# Designing a minibinder against SlyX

The target is the SlyX protein from an unclassified Pseudomonas.

Target sequence: MNTPAAVATPAELSAADQQRVIDELDRLLADIAHLLQRFEDYGLQAQLKDDYLALHELQAKALLQRQAHALPAAPAQQKLSIGPYQ

Starting binder sequence: SRIRRRLRRLRREIRRAFRAIRIAYREVRAAREAVPPDSPEAIRLDMALDALEIIGRGIRIARVTRDLARRYDEEGSPLAEEYLRISARFLLAV

Computed backbone of the complex, before any changes:
Amino acid sequence: MNTPAAVATPAELSAADQQRVIDELDRLLADIAHLLQRFEDYGLQAQLKDDYLALHELQAKALLQRQAHALPAAPAQQKLSIGPYQ
Amino acid sequence: SRIRRRLRRLRREIRRAFRAIRIAYREVRAAREAVPPDSPEAIRLDMALDALEIIGRGIRIARVTRDLARRYDEEGSPLAEEYLRISARFLLAV
Repeated sequence: MNTPAAVATPAELSAADQQRVIDELDRLLADIAHLLQRFEDYGLQAQLKDDYLALHELQAKALLQRQAHALPAAPAQQKLSIGPYQ
Repeated sequence: SRIRRRLRRLRREIRRAFRAIRIAYREVRAAREAVPPDSPEAIRLDMALDALEIIGRGIRIARVTRDLARRYDEEGSPLAEEYLRISARFLLAV
């Protein structure tokens, strides 16, 4: 009996793994937003400036990767239209 | 191959990074338990724990993208190189 649904295609396995990347990026973005709010609540942006800027840089990288994975029409994650640095 | 060498190097670097943050997390948590819960030290230690969780998540993303690169390489897909690059970027970012 040919079952209708159990056979995963290579594309389905890739999509599941890509979704895992998206889920991790969303959790990372939430954690960064929470810590940035703590910096701002305690007014530590100047005192711990290098750490604060590093969090913003990581947030930008994570957001760009998240957006690249969210594009529906093509494998655009390899075609970010951003310059060499963010 | 060149890709397989890069995959092995990334795996070793990812393992080393996880070990380092596990040790750091344990040490910061121990220090946090040793101070009053509302002290200025506790605030800084709580923020340090948050930062270590962020670093750990970044390393986890590097692991997931390296695993994806490995699977694409097994399939002969050109996306293997792209995901190797993503993995290396996140590992260096943290």

All structures and binding changes described here come from computational prediction, and none has been measured in the lab.

## I54→F

The substitution I54→F probably makes a far worse binder. I54, in the binder's second helix, nestles among target residues L28, D31, I32 and L35. With phenylalanine there, the complex has no reliable predicted arrangement. A likely reason is that this mostly hydrophobic patch fits a compact branched side chain but cannot make room for a rigid ring.

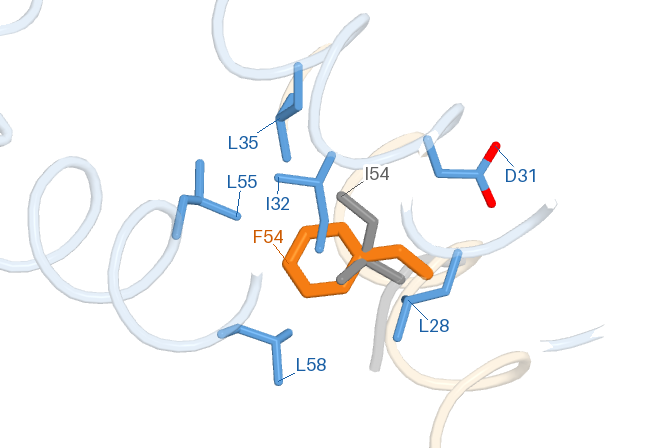
I54→F among target L28, D31, I32 and L35, with the old side chain gray, the new one orange and target residues blue. The close-ups each come from a single predicted structure, whose polar contacts are dashed; some don't hold up in repeat predictions, and the text doesn't count them.

## P36→D/D50→L/E82→R

The binder is altered by P36→D/D50→L/E82→R, and its predicted grip loosens sharply. D50, in helix 2, lies against target L35 and forms a salt bridge with target R38. Leucine reaches target H34 and L35 but cannot pair with the arginine. Loop position 36 has no stable contact before or after, and R82 in helix 3 only grazes target A68. The lost bridge is a plausible cause, though the three changes cannot be separated.

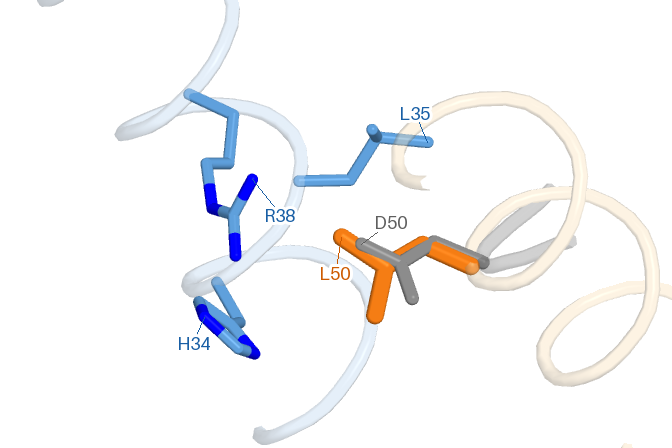
D50→L beside target H34, L35 and R38.

## R57→W/R60→P/Y72→E

For R57→W/R60→P/Y72→E, predicted binding is much weaker than for the starting design. All three positions are in helix 2, where R57 pairs with target E24, R60 leans on that same glutamate, and Y72 hydrogen-bonds to target Q18. The variant cannot be placed on the target with confidence. Proline lacks the backbone NH that a helix needs, so it may disrupt the main binding helix, although the other substitutions could also contribute.

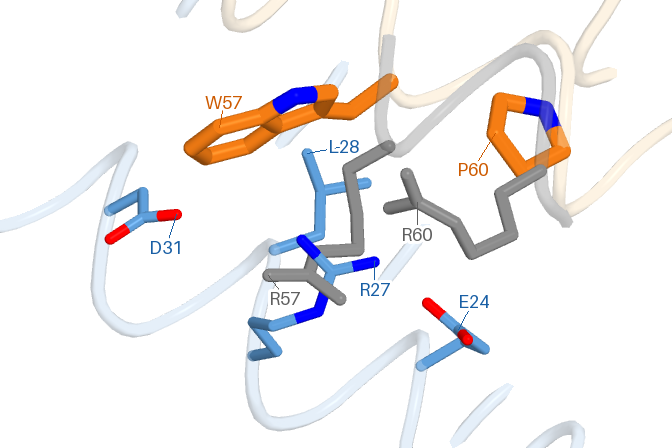
R57→W and R60→P near target E24, R27, L28 and D31.

## R57→K/I61→V/E82→F

With R57→K/I61→V/E82→F, the direction of predicted binding is downward. K57 forms a salt bridge with target D31 in place of E24 and gives up arginine's contact with target R27 and L28. In helix 2, I61 spans target E24, L25 and L28, whereas the shorter valine reaches only L25. F82 gains contact with target H69, but this may not make up for thinner packing at the centre of the interface.

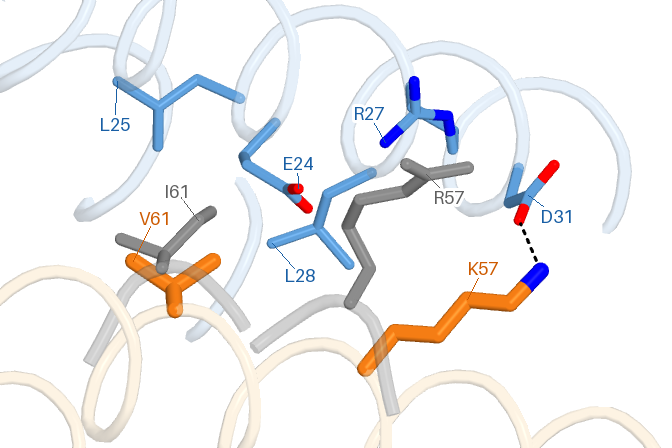
R57→K and I61→V facing target E24, L25, R27, L28 and D31.

## I61→L/V64→L

The I61→L/V64→L variant is predicted to bind the target better, and it becomes the best design so far. The partners are unchanged: L61 meets target E24, L25 and L28, and L64, a helical turn further along, meets target R20 and V21. Leucine favors helices more than the β-branched isoleucine and valine do, and it may also fit these surfaces more closely. The gain belongs to the pair, since neither substitution is tested alone.

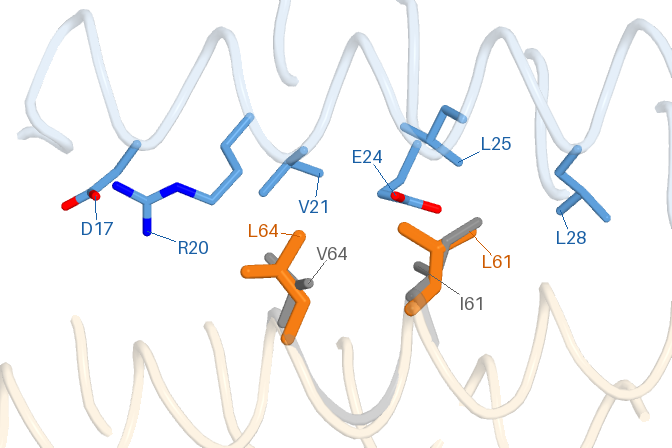
I61→L and V64→L along target R20, V21, E24, L25 and L28.

## I55→K

I55→K probably gives a better binder, and it is carried forward. Neither side chain at this helix 2 position makes a lasting contact with the target. Elsewhere, binder R44, M47 and A51 gain contact with target L48, Y42 and D51, respectively. Binder L61 lets go of target E24 and L28, and binder Y83 loses its hydrogen bond to target H69. The effect seems indirect, and these mixed changes do not clearly explain it.

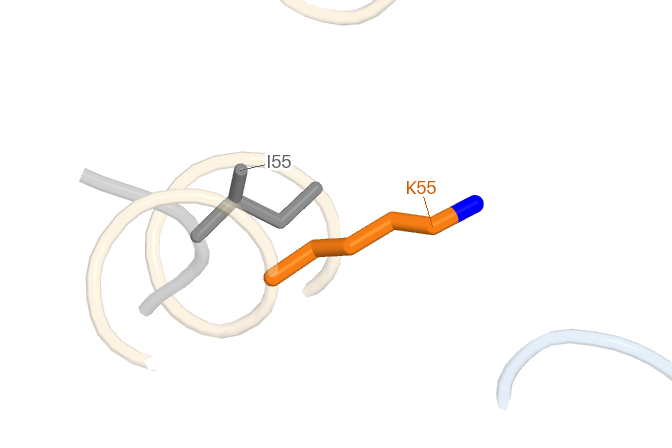
I55→K, with no target residue near enough to be drawn.

## E53→R/L79→V/Y83→N

The substitutions E53→R/L79→V/Y83→N tighten the predicted grip, and all three are kept. In helix 2, E53 has no steady partner, while arginine rests against target D31, whose negative charge should suit it better. In helix 3, L79 only brushes target S14, but valine settles against A11, E12 and L13 in the target's N-terminal loop. Position 83 trades target H69 for L13.

Binder L68 also picks up target L13, and binder D46 forms a salt bridge with target R38. Engaging the loop and improving the charge match may both help, but no single substitution can be credited.

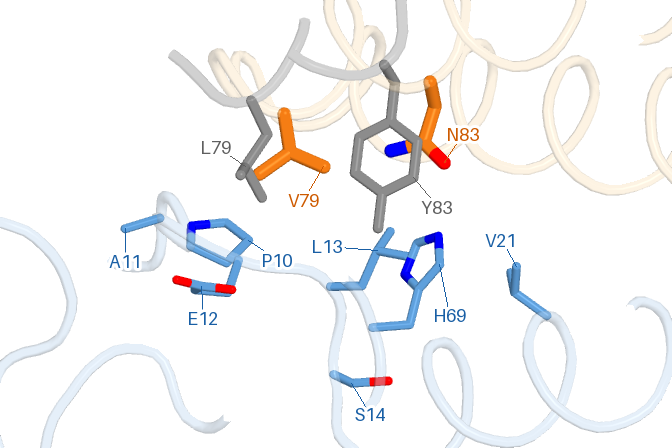
L79→V and Y83→N with target residues P10 to S14, V21 and H69.

## I86→S

For I86→S, predicted binding falls far below that of the best design so far. I86, in helix 3, lies against target Q65, and the small, polar serine holds no stable contact. The binder shifts on the target: its S87 and L91 now meet Q65, while its D46, R53 and L68 lose their contacts with target R38, D31 and L13. The bulk of isoleucine apparently helps hold the whole binder in position.

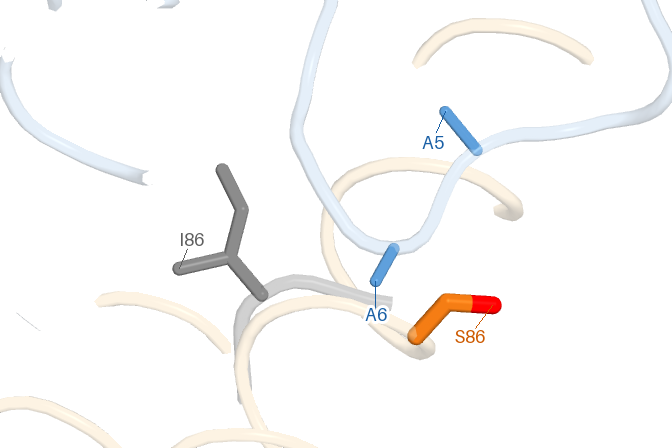
I86→S near target A5 and A6, with the old binder laid onto the new pose.

## R57→E

R57→E moves predicted binding in neither direction, and arginine stays. In the best design so far, R57 bridges to target D31 and touches target L28, but also sits near the like-charged target R27. Glutamate lies against R27 and D31, and now D31 is the like charge. With both signs nearby on the target, reversing the charge may simply exchange one compromise for another.

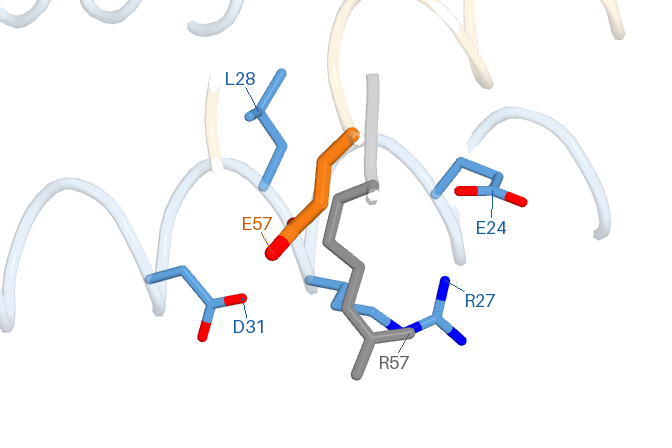
R57→E amid target E24, R27, L28 and D31.

## L61→F/L68→R/E75→K

The L61→F/L68→R/E75→K variant is expected to bind the target worse. All three positions lie in helix 2. F61 keeps leucine's partners, target E24 and L25, and adds target V21 and Q65. R68 abandons target L13 and D17 for a hydrogen bond to target H69, while position 75 stays marginal. Binder Y72 also loses its hydrogen bond to the backbone of target S14. A weaker hold on the target's loop, or crowding by the ring, could outweigh the new contacts.

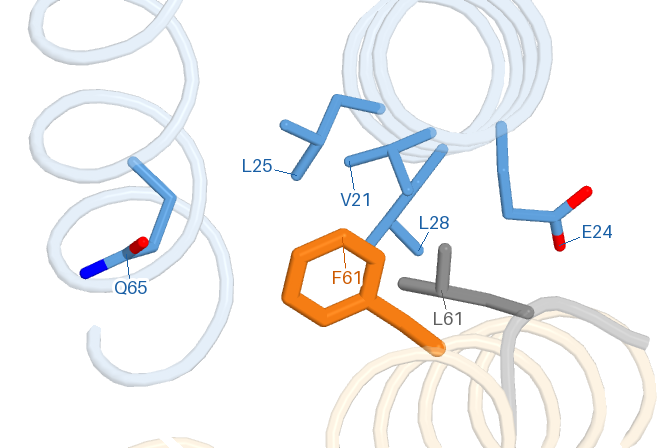
L61→F with target V21, E24, L25, L28 and Q65.

## E75→L

E75→L is probably a neutral change, and it is not adopted. At the end of helix 2, glutamate skims target T9 and P10, whereas leucine makes firmer contact with P10. A nonpolar side chain suits proline's ring, but a small contact at the rim of the interface may be worth little.

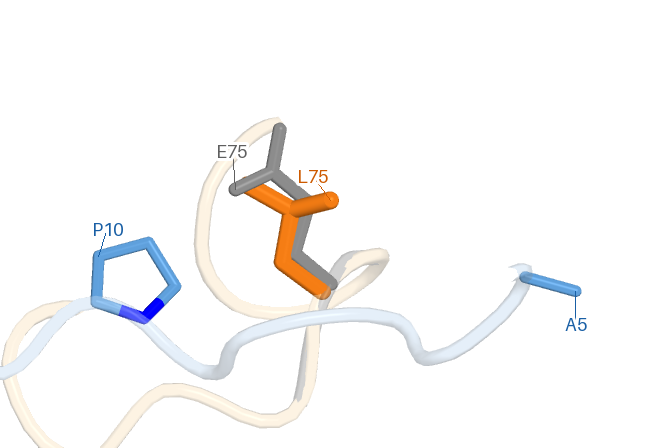
E75→L near target A5 and P10.

## G58→I

The binder is altered by G58→I, and its predicted grip stays about as it was, so glycine remains. This helix 2 glycine hardly reaches target L28, while isoleucine contacts both L28 and the target's own L58. Meanwhile, binder Y72, S77 and N83 lose contacts with target D17, P10 and L13, respectively. Better filling at the centre may be offset by losses at the loop end.

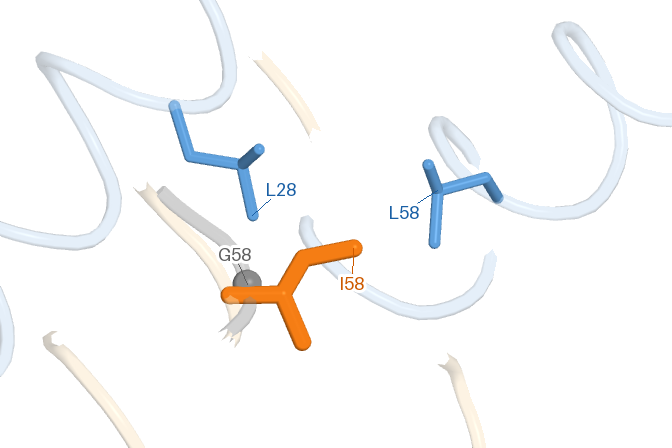
G58→I facing target L28 and L58.

## L61→Y/Y72→N

For L61→Y/Y72→N, predicted binding is weaker than for the best design so far. Y61 keeps target L25, leaves E24, and hydrogen-bonds to target Q65 and H69. Y72 covers target P10, L13 and D17 and hydrogen-bonds to D17 and the S14 backbone; the shorter asparagine retains none of this. Binder S77 and V79 also lose contacts with the target's loop. Removing Y72 plausibly loosens this end, though the ring at position 61 may share the blame.

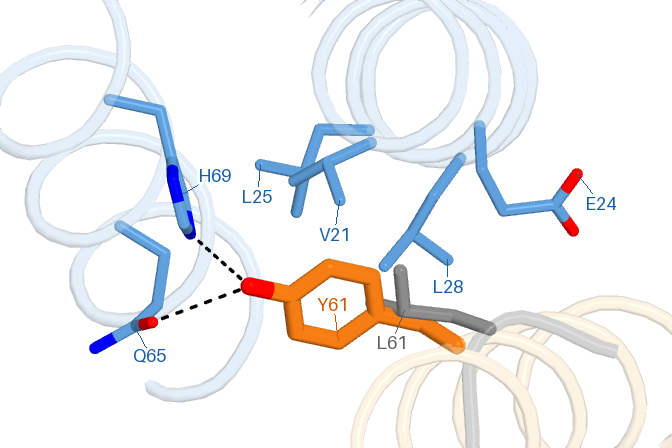
L61→Y with target V21, E24, L25, L28, Q65 and H69.

## S87→A

With S87→A, predicted binding shows no clear movement, and serine is retained. Neither small side chain at this helix 3 position steadily touches the target, so the hydroxyl seems dispensable. Binder N83 loses contact with target L13 at no evident cost.

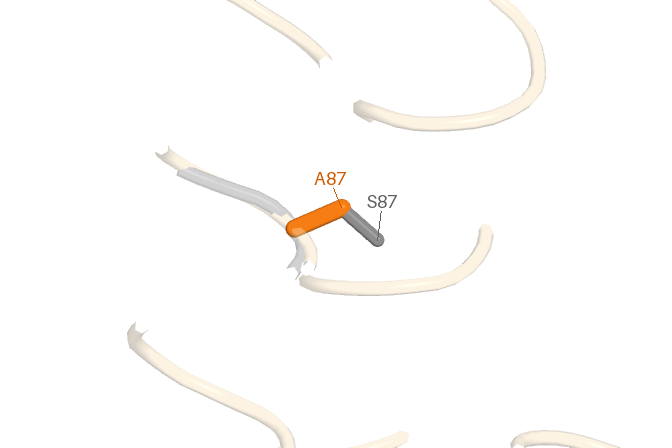
S87→A, with no target residue close enough to appear.

## R60→Q

The R60→Q variant is predicted to bind about as well, and it is not carried forward. In the best design so far, R60 only grazes target E24, and glutamine does the same. An opposite charge nearby evidently need not add much when no salt bridge forms.

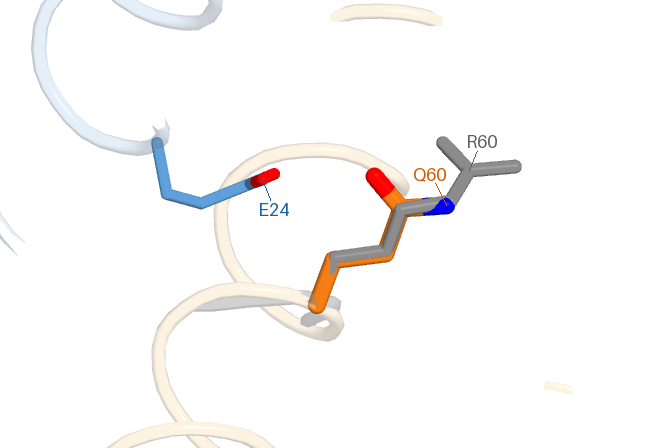
R60→Q next to target E24.

## R53→G/R60→D

R53→G/R60→D probably makes a much worse binder. The arginines lie against target D31 and at the edge of target E24, and without them no dependable complex is predicted. Glycine removes a side chain and tends to destabilize helices, while aspartate brings a negative charge toward E24. Since glutamine is tolerated at position 60, the loss of that arginine alone is an unlikely explanation.

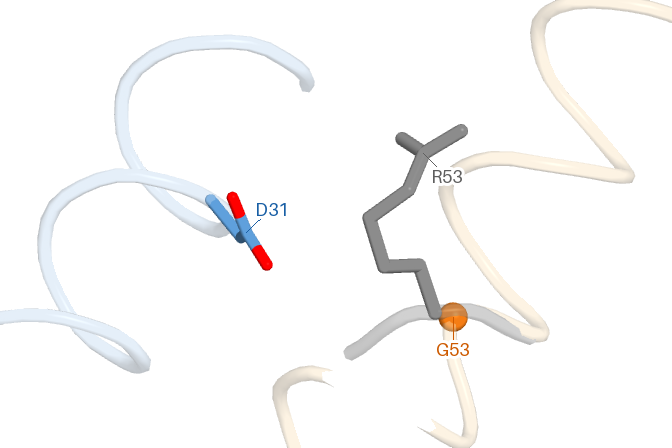
R53→G near target D31, with the variant laid onto the earlier design's pose.

## D50→E

The substitution D50→E leaves the predicted grip essentially unchanged, and aspartate stays. Glutamate preserves both the contact with target L35 and the salt bridge to target R38. Binder D46 loses its own bridge to R38, and binder R53 leaves target D31, so neither contact seems essential. Together with the earlier leucine variant, this suggests that charge matters more than length at position 50.

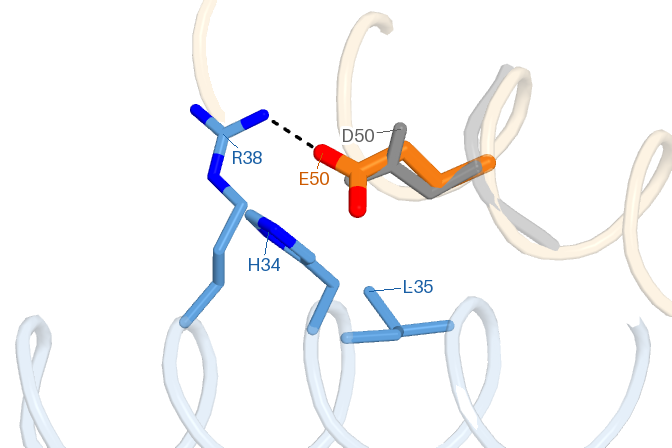
D50→E beside target H34, L35 and R38.

## R89→Q

For R89→Q, predicted binding is level with the best design so far, which stands. R89, in helix 3, hydrogen-bonds to target Q65, whereas glutamine only brushes target K61 and Q65. That bond appears to contribute little, perhaps because water can satisfy the same polar groups.

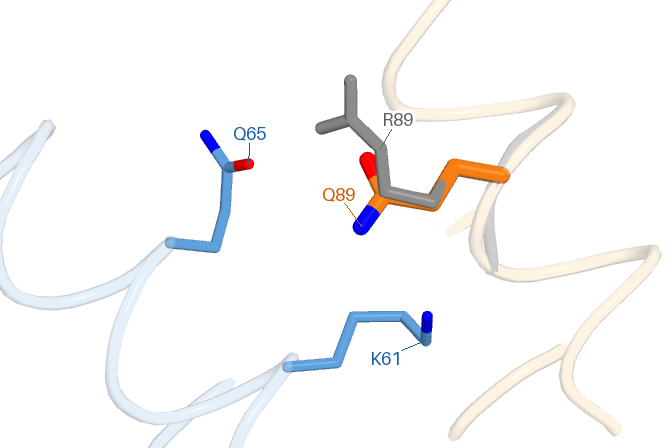
R89→Q near target K61 and Q65.

## The final design

The best design overall carries E53→R/I55→K/I61→L/V64→L/L79→V/Y83→N. It is predicted to bind far better than the starting design, with a confidently modelled interface.

Final binder sequence: SRIRRRLRRLRREIRRAFRAIRIAYREVRAAREAVPPDSPEAIRLDMALDALRIKGRGIRLARLTRDLARRYDEEGSPVAEENLRISARFLLAV

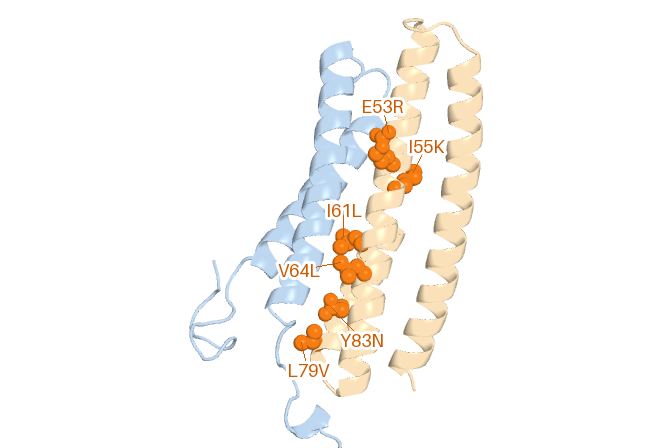
The final complex, with the target pale blue, the binder pale orange and the side chains that differ from the start as orange spheres.

## What this target wants from a binder

The predictions favor an aliphatic stripe along binder helix 2. M47 covers target L35, F39 and L44, I54 sits against target I32 and L35, and the leucines at 61 and 64 cover target L25 and V21. From helix 3, I86 supports the contact with target Q65, and F90 reaches target L28, L58 and A62, although M47 and F90 are never varied.

Beside this stripe, the predictions favor an acidic residue at binder position 50, facing target R38. Arginine at 53, near target D31, and lysine at 55, away from the target, both arrive in improved variants. The target's N-terminal loop appears best held by binder L68, Y72 and V79, with a small polar residue at 83. Binder positions 57, 60, 75, 87 and 89 each tolerate a substitution, and 58 has room for isoleucine.

The clearest things to avoid are phenylalanine at 54 and serine at 86, each of which sharply lowers predicted binding on its own. Combined substitutions also argue, less firmly, against aromatic rings or valine at 61, losing the tyrosine at 72, and putting proline at 60 or glycine at 53 in the main binding helix.